The target is a polymerase nucleotidyl transferase domain-containing protein from the bacterium Candidatus Uhrbacteria, and the sequence here may be just one domain of it. Proteins with this kind of domain typically transfer a nucleotide onto another molecule.

Target sequence: MTINEIRNRTKPVFAVNNVTFAGVFGSVARGEGTPSSDIDLLVALRGRRSLLDLIRLQRELEEVLQHRVDLIPIDSLHPRVKPQAMAELCDIYGQRPAL

The binder is a nanobody, a single antibody domain that reaches its target mostly through three loops, CDR1, CDR2 and CDR3.

Starting binder: EVQLVESGGGLVQTGGSLRLSCTASGSLSDAYFIGWYRQVPGTQYELVAGILGRRTIHYEDSVKGRFTISRDNAKNTLYLQMNSLKPEDTGMYYCAGLWRGEPDESWGQGTQVTVSS

Residues are numbered straight along each chain, not by an antibody numbering scheme. Everything below, structures and effects alike, comes from a computer model: these are plausible predictions that nobody has tested in the laboratory.

The site on the target has two characters. One part is greasy: Leu51, Leu54 and Ile55 on helices, with Leu71 and Ile72 on a nearby strand. The other part is charged: Asp38, Asp40 and Asp70 form an acidic patch, while Arg59, Glu62 and Arg68 add charges of both signs. The starting binder meets the greasy part with Phe33, Leu47, Leu52 and His58, and the acidic patch with Arg54 and Arg55. Asp30 and Arg100 form salt bridges with the target's Arg68 and Glu62.

Each round swaps one or two binder residues in the best design so far. As you read, try to guess each outcome from the chemistry before it is given.

The first round puts methionine in place of Leu52 and alanine in place of Arg54, both in CDR2. Leu52 packs against the target's Leu51, Leu54, Ile55 and Gln58; Arg54 forms salt bridges with Asp38, Asp40 and Asp70. Together, the swaps are predicted to impair binding, so the starting design stays the best so far. The model finds no dependable placement for the new side chains. A likely factor is that alanine has no charge to offer the acidic patch, though the pair cannot be separated.

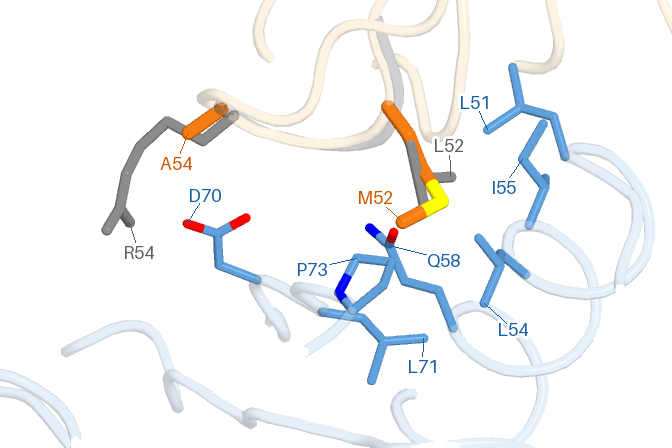
Methionine in place of Leu52 and alanine in place of Arg54, with the old side chains in gray, the new ones in orange and target residues, including Leu51, Ile55 and Asp70, in blue. In every panel, a dashed line is a polar contact in that particular model; the text goes by what most predictions agree on, which may be fewer bonds.

The next round also works in CDR2, with tyrosine in place of Leu52 and asparagine in place of Arg55. Arg55 pairs with the target's Asp40 and Asp70 and lies against Ile72. This combination is predicted to weaken binding and is set aside. No new contacts can be read with confidence. Asparagine is polar but neutral, so the loss of positive charge probably matters; what tyrosine does by itself remains open.

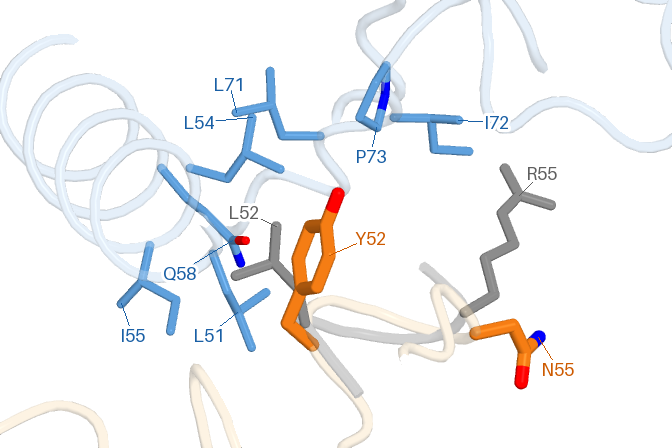
Tyrosine in place of Leu52 and asparagine in place of Arg55, near the target's Leu51, Ile55, Asp70 and Ile72.

Round three pairs glutamate in place of Asp30, in CDR1, with tyrosine in place of Arg54. Asp30 holds the target's Arg68 in a salt bridge, and Arg54 again faces the aspartates. The predicted effect is to impair binding, and the best design so far does not change. The model is unsure where the altered binder sits. Glutamate keeps the negative charge at position 30, whereas tyrosine removes the positive one at 54, so the second swap is the more natural suspect, but not a proven one.

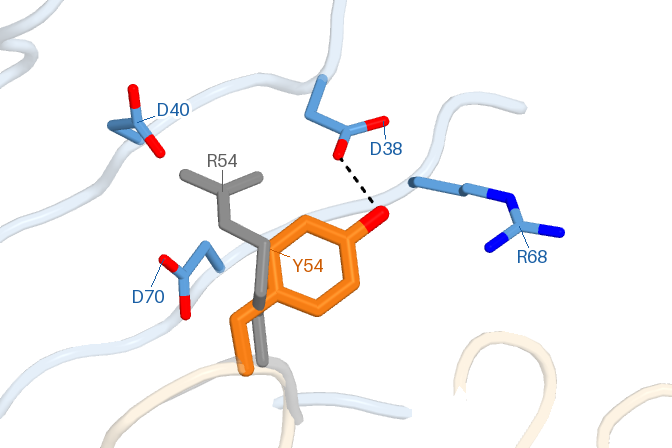
Tyrosine in place of Arg54, near the target's Asp38, Asp40, Arg68 and Asp70.

Now a single swap: alanine in place of Thr56, in CDR2. The threonine side chain hydrogen-bonds to the backbone of the target's Leu71 and packs on Pro73. On its own, this swap is predicted to weaken binding, and it is dropped. The new contacts are not resolved. Alanine is smaller and lacks the hydroxyl, so lost packing, the lost hydrogen bond or both could be responsible.

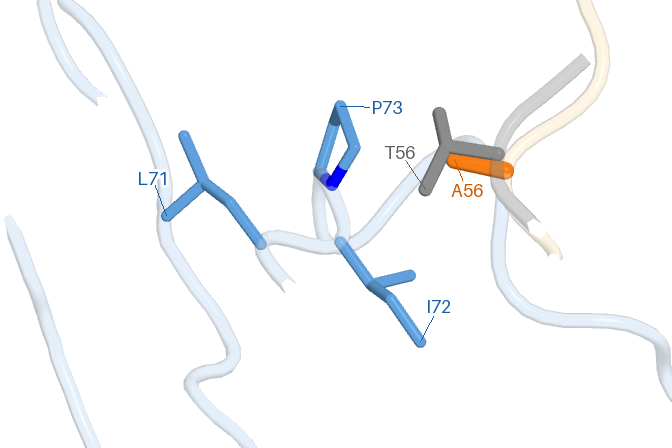
Alanine in place of Thr56, near the target's Leu71, Ile72 and Pro73.

Round five places leucine in place of His58, at the end of CDR2, and tryptophan in place of Arg100, in CDR3. His58 rests on the target's Leu51. Arg100 forms a salt bridge with Glu62 and also lies against Arg68, whose charge is the same as its own. The two swaps are predicted to impair binding, and neither is kept. Their contacts cannot be trusted in the model. Tryptophan cannot replace the charge that Glu62 was paired with, which may explain some of the loss.

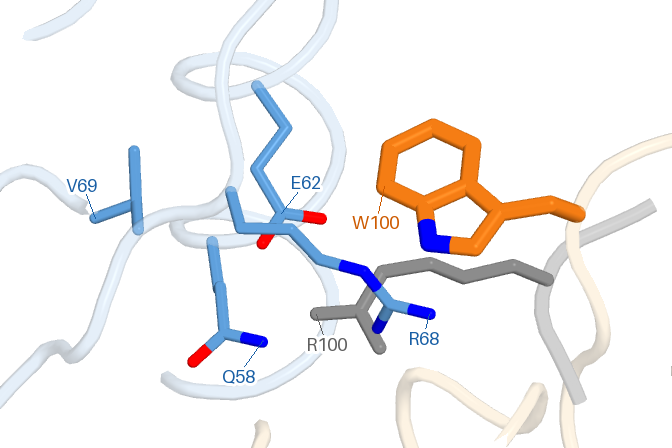
Tryptophan in place of Arg100, near the target's Gln58, Glu62, Arg68 and Val69.

Threonine in place of Asp30 and tyrosine in place of Arg100 make up the following round. Each old residue has a salt bridge, Asp30 with the target's Arg68 and Arg100 with Glu62. Binding is predicted to weaken, so the starting design remains the reference. The model again offers no reliable arrangement. Both newcomers are neutral, and giving up two charge pairs at once is a reasonable explanation.

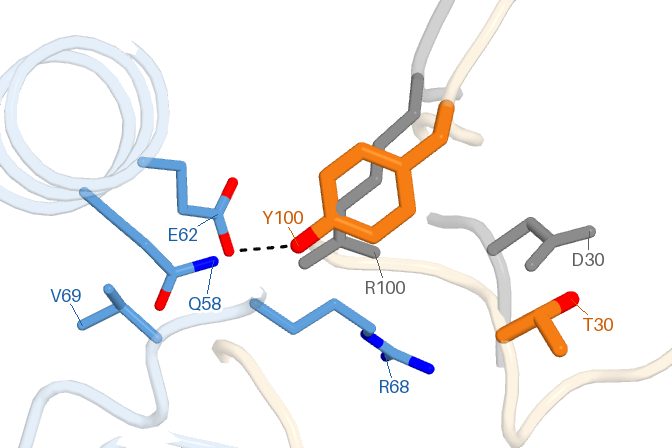
Tyrosine in place of Arg100 and threonine in place of Asp30, near the target's Gln58, Glu62, Arg68 and Val69.

Round seven combines valine in place of Thr56 with tyrosine in place of Leu98, in CDR3. Thr56 has the hydrogen bond and packing already described; Leu98 only grazes the target's Ile55 and Arg59. This pair is predicted to improve binding, and both swaps carry forward. Val56 now packs on Ile72 and Pro73, and Tyr98 on Leu52 and Ile55, while the binder's Leu47 lets go of Leu51. Added greasy and aromatic contact probably outweighs the lost hydrogen bond, though the two swaps cannot be credited separately.

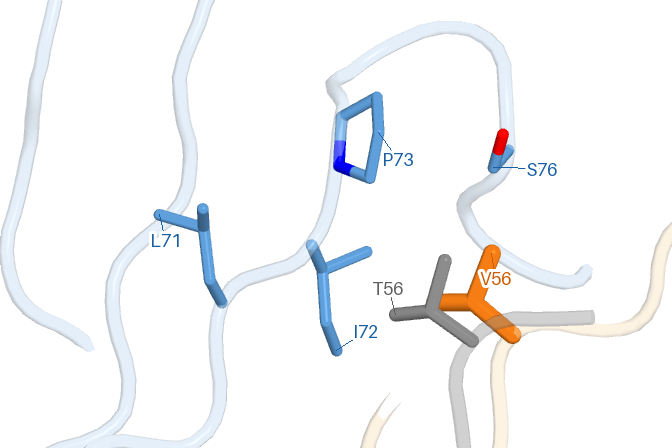
Valine in place of Thr56, near the target's Leu71, Ile72, Pro73 and Ser76.

On that new background, glutamine goes in place of Ser29, in CDR1, and isoleucine in place of Arg55. Ser29 hydrogen-bonds to the target's Arg68 through its backbone; Arg55 has its salt bridges with Asp40 and Asp70 and its packing on Ile72. The result is predicted to impair binding, and the design from round seven stands. Gln29 keeps the backbone hydrogen bond, and Ile55 still packs on the target's Ile72, but both salt bridges are gone. That loss is the likeliest cause: a greasy side chain cannot answer two aspartates.

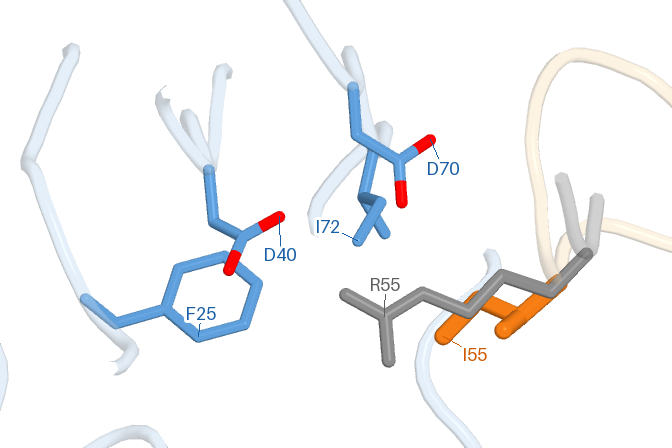
Isoleucine in place of Arg55, near the target's Phe25, Asp40, Asp70 and Ile72.

Another lone swap follows: phenylalanine in place of Leu52, which at this stage packs on the target's Leu51 and Leu54. It is predicted to strengthen binding, and it joins the best design so far. Phe52 reaches Leu54, Ile55, Gln58 and Leu71, and the binder's Tyr32 now also packs on Ile55. The larger aromatic ring probably covers more of the greasy surface. Because nothing else changed, the gain belongs to this swap.

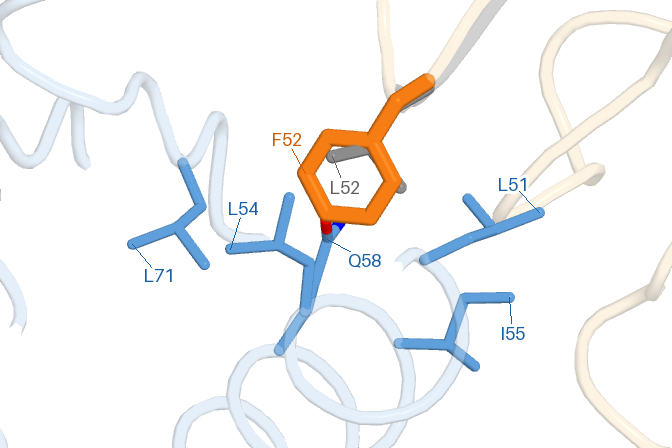
Phenylalanine in place of Leu52, near the target's Leu51, Leu54, Ile55, Gln58 and Leu71.

Round ten puts glutamine in place of Arg54 and asparagine in place of Arg100. The first arginine pairs with the target's Asp38 and Asp70, the second with Glu62. Here the pair is predicted to weaken binding by a large margin, and it goes no further. The model moves the binder to a different position, where Gln54 makes only fleeting contact with Glu63 and Asn100 hydrogen-bonds to Arg9. With two positive charges removed, the original placement may no longer be favored.

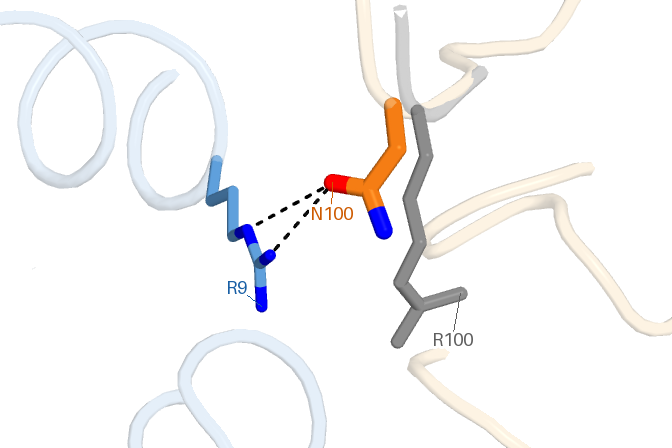
Asparagine in place of Arg100, with the old binder laid onto the new pose, near the target's Arg9.

Next come leucine in place of Tyr32, in CDR1, and tyrosine in place of Glu102, in CDR3. Tyr32 packs on the target's Ile55, Gln58 and Arg59, while Glu102 has no lasting contact. Together they are predicted to improve binding, and both are retained. Leu32 holds on to all three of its predecessor's partners, and Tyr102 gains a hydrogen bond to Arg59 through its backbone. Val56 adds Ser76, while Phe33 loses Ile55. Removing a negative charge that had no partner may help, but the contacts do not show which swap matters more.

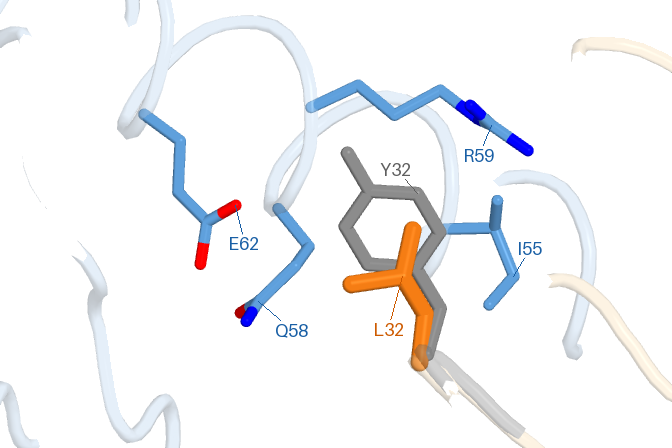
Leucine in place of Tyr32, near the target's Ile55, Gln58, Arg59 and Glu62.

Round twelve introduces tryptophan twice, in place of Tyr98 and in place of Pro103, both in CDR3. Tyr98 packs on the target's Leu52 and Ile55; Pro103 just brushes Arg59. The double swap is predicted to impair binding severely and is rejected. The model cannot place the result with confidence, so the cause stays uncertain; two large side chains may simply be too bulky for this loop to accommodate.

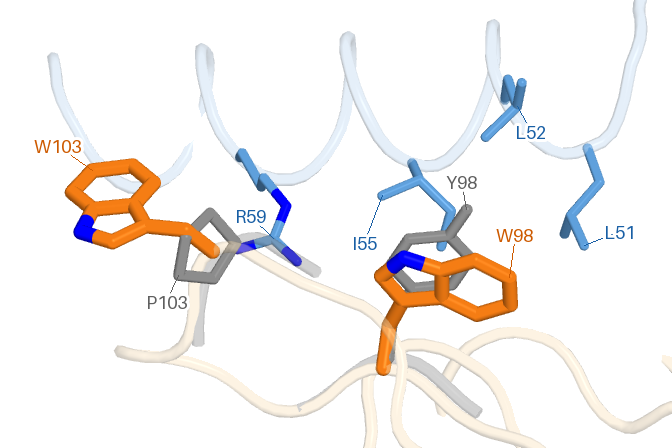
Tryptophan in place of Tyr98 and of Pro103, laid onto the earlier design's pose, near the target's Leu51, Leu52, Ile55 and Arg59.

Tryptophan in place of Phe33 and tyrosine in place of Arg55 come next. Phe33 packs on the target's Leu51, and Arg55 still bridges to Asp40 and Asp70. Binding is predicted to weaken greatly, leaving the best design so far as it was. Trp33 covers Leu51 and Ile55, yet Tyr55 finds no stable partner and Leu32 loses Ile55. The missing salt bridges are again the likeliest reason, since tyrosine carries no positive charge.

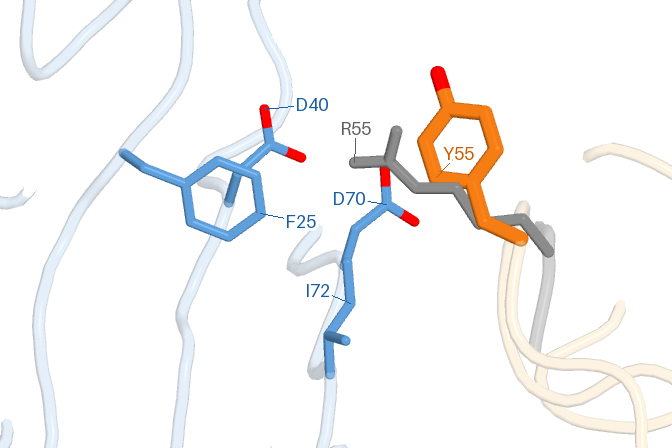
Tyrosine in place of Arg55, near the target's Phe25, Asp40, Asp70 and Ile72.

A subtler round has isoleucine in place of Leu32 and glutamine in place of Tyr102. Leu32 packs on the target's Ile55, Gln58 and Arg59; Tyr102 has its backbone hydrogen bond to Arg59. The pair is predicted to impair binding and is not adopted. Yet every one of those contacts survives, and Phe33 even regains Ile55. The contacts do not explain this result.

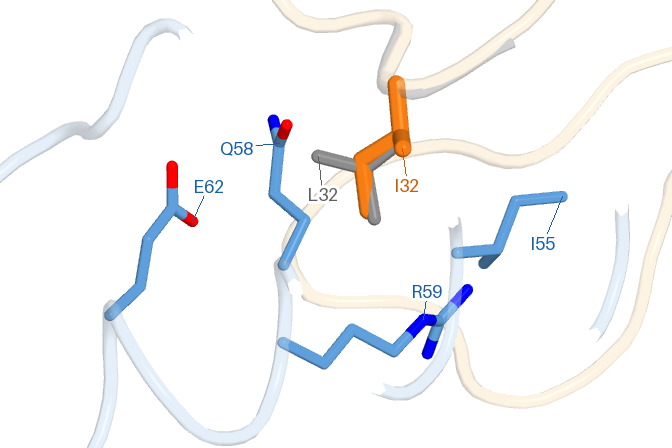
Isoleucine in place of Leu32, near the target's Ile55, Gln58, Arg59 and Glu62.

Round fifteen returns to the two arginines, with histidine in place of Arg54 and tyrosine in place of Arg100. Arg54 pairs with the target's Asp70, and Arg100 with Glu62. The change is predicted to weaken binding markedly, and it is discarded. The binder shifts to another pose, in which His54 hydrogen-bonds to Glu63 through its backbone and Tyr100 packs on Asn8 and Arg9. Histidine is at most partly charged near neutral pH, so it is probably a poor stand-in for arginine.

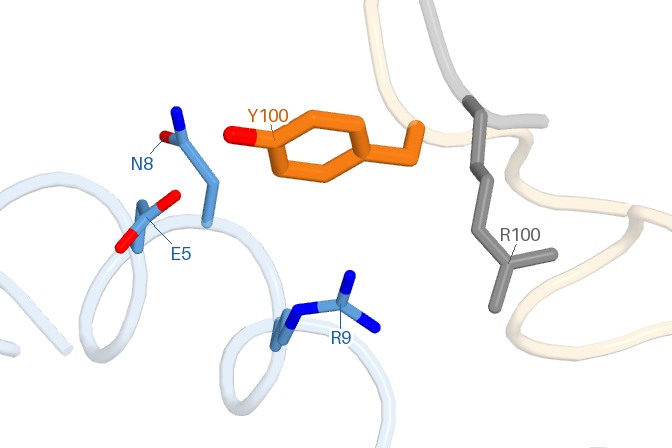
Tyrosine in place of Arg100, with the old binder laid onto the new pose, near the target's Glu5, Asn8 and Arg9.

Round sixteen puts phenylalanine in place of Arg100 and arginine in place of Tyr102. Arg100 has its salt bridge with the target's Glu62, and Tyr102 its backbone hydrogen bond to Arg59. The swaps are predicted to impair binding strongly, and the best design so far is kept. No trustworthy contacts emerge. Phenylalanine cannot pair with Glu62, and an arginine at 102 may be repelled by the target's Arg59.

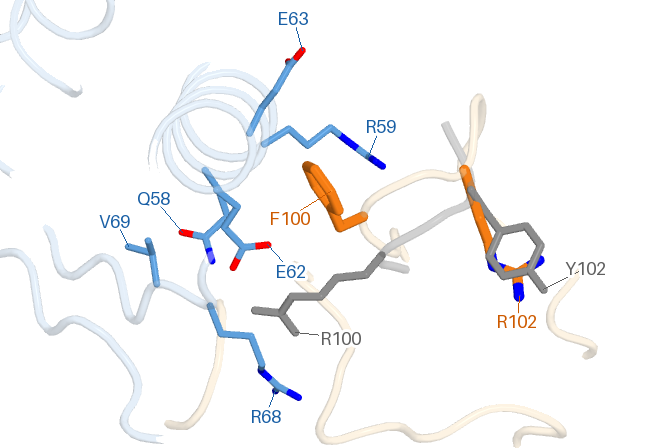
Phenylalanine in place of Arg100 and arginine in place of Tyr102, laid onto the earlier design's pose, near the target's Arg59, Glu62 and Arg68.

The rounds end here, and the overall best is the design from round eleven. It carries Leu32, Phe52, Val56, Tyr98 and Tyr102, and is predicted to bind far better than the starting binder.

Final binder: EVQLVESGGGLVQTGGSLRLSCTASGSLSDALFIGWYRQVPGTQYELVAGIFGRRVIHYEDSVKGRFTISRDNAKNTLYLQMNSLKPEDTGMYYCAGYWRGYPDESWGQGTQVTVSS

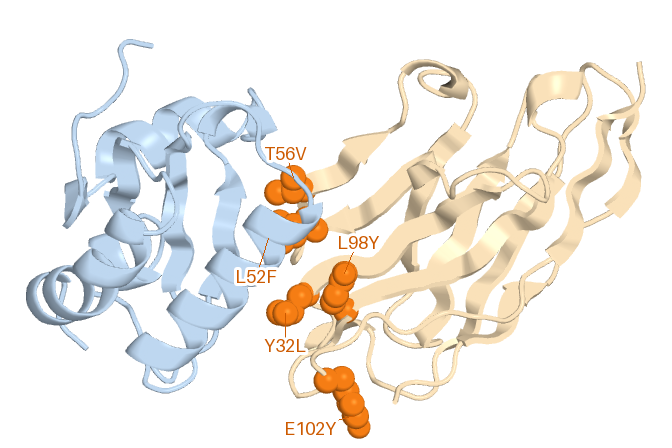
The whole final complex, with the target in pale blue, the binder in pale orange and the side chains that differ from the start as orange spheres.

What does this target want from a binder? Above all, the predictions favor positive charge facing its acidic patch. Arginine at 54 and 55 pairs with Asp70, and at 55 with Asp40 too; every replacement tried at either position scores worse in the model, though always alongside a second swap. Arginine at 100, opposite Glu62, follows the same pattern with the same caveat. Neutral side chains are best avoided at all three, and changing 54 and 100 together twice shifts the predicted pose.

The greasy surface favors side chains that fill space. Phenylalanine at 52 is the clearest lesson, because it was tested alone. At 56, alanine alone looks too small, while valine does well in company with Tyr98, which suggests that packing there matters more than the hydrogen bond. Tyrosine at 98 and leucine at 32 both belong to improved designs, but neither was isolated. Phe33 is worth keeping, since tryptophan there was tried only alongside the loss of Arg55.

Elsewhere, be more cautious. Aspartate at 30 has a sensible partner in the target's Arg68, but its replacements never appeared alone. Tyrosine at 102 is favored over glutamine and arginine only in paired swaps, and its hydrogen bond comes from the backbone, so the role of its side chain is unclear. His58 and Pro103 were each changed only once, with a partner, so the sensible course is to leave them alone until they are tested singly.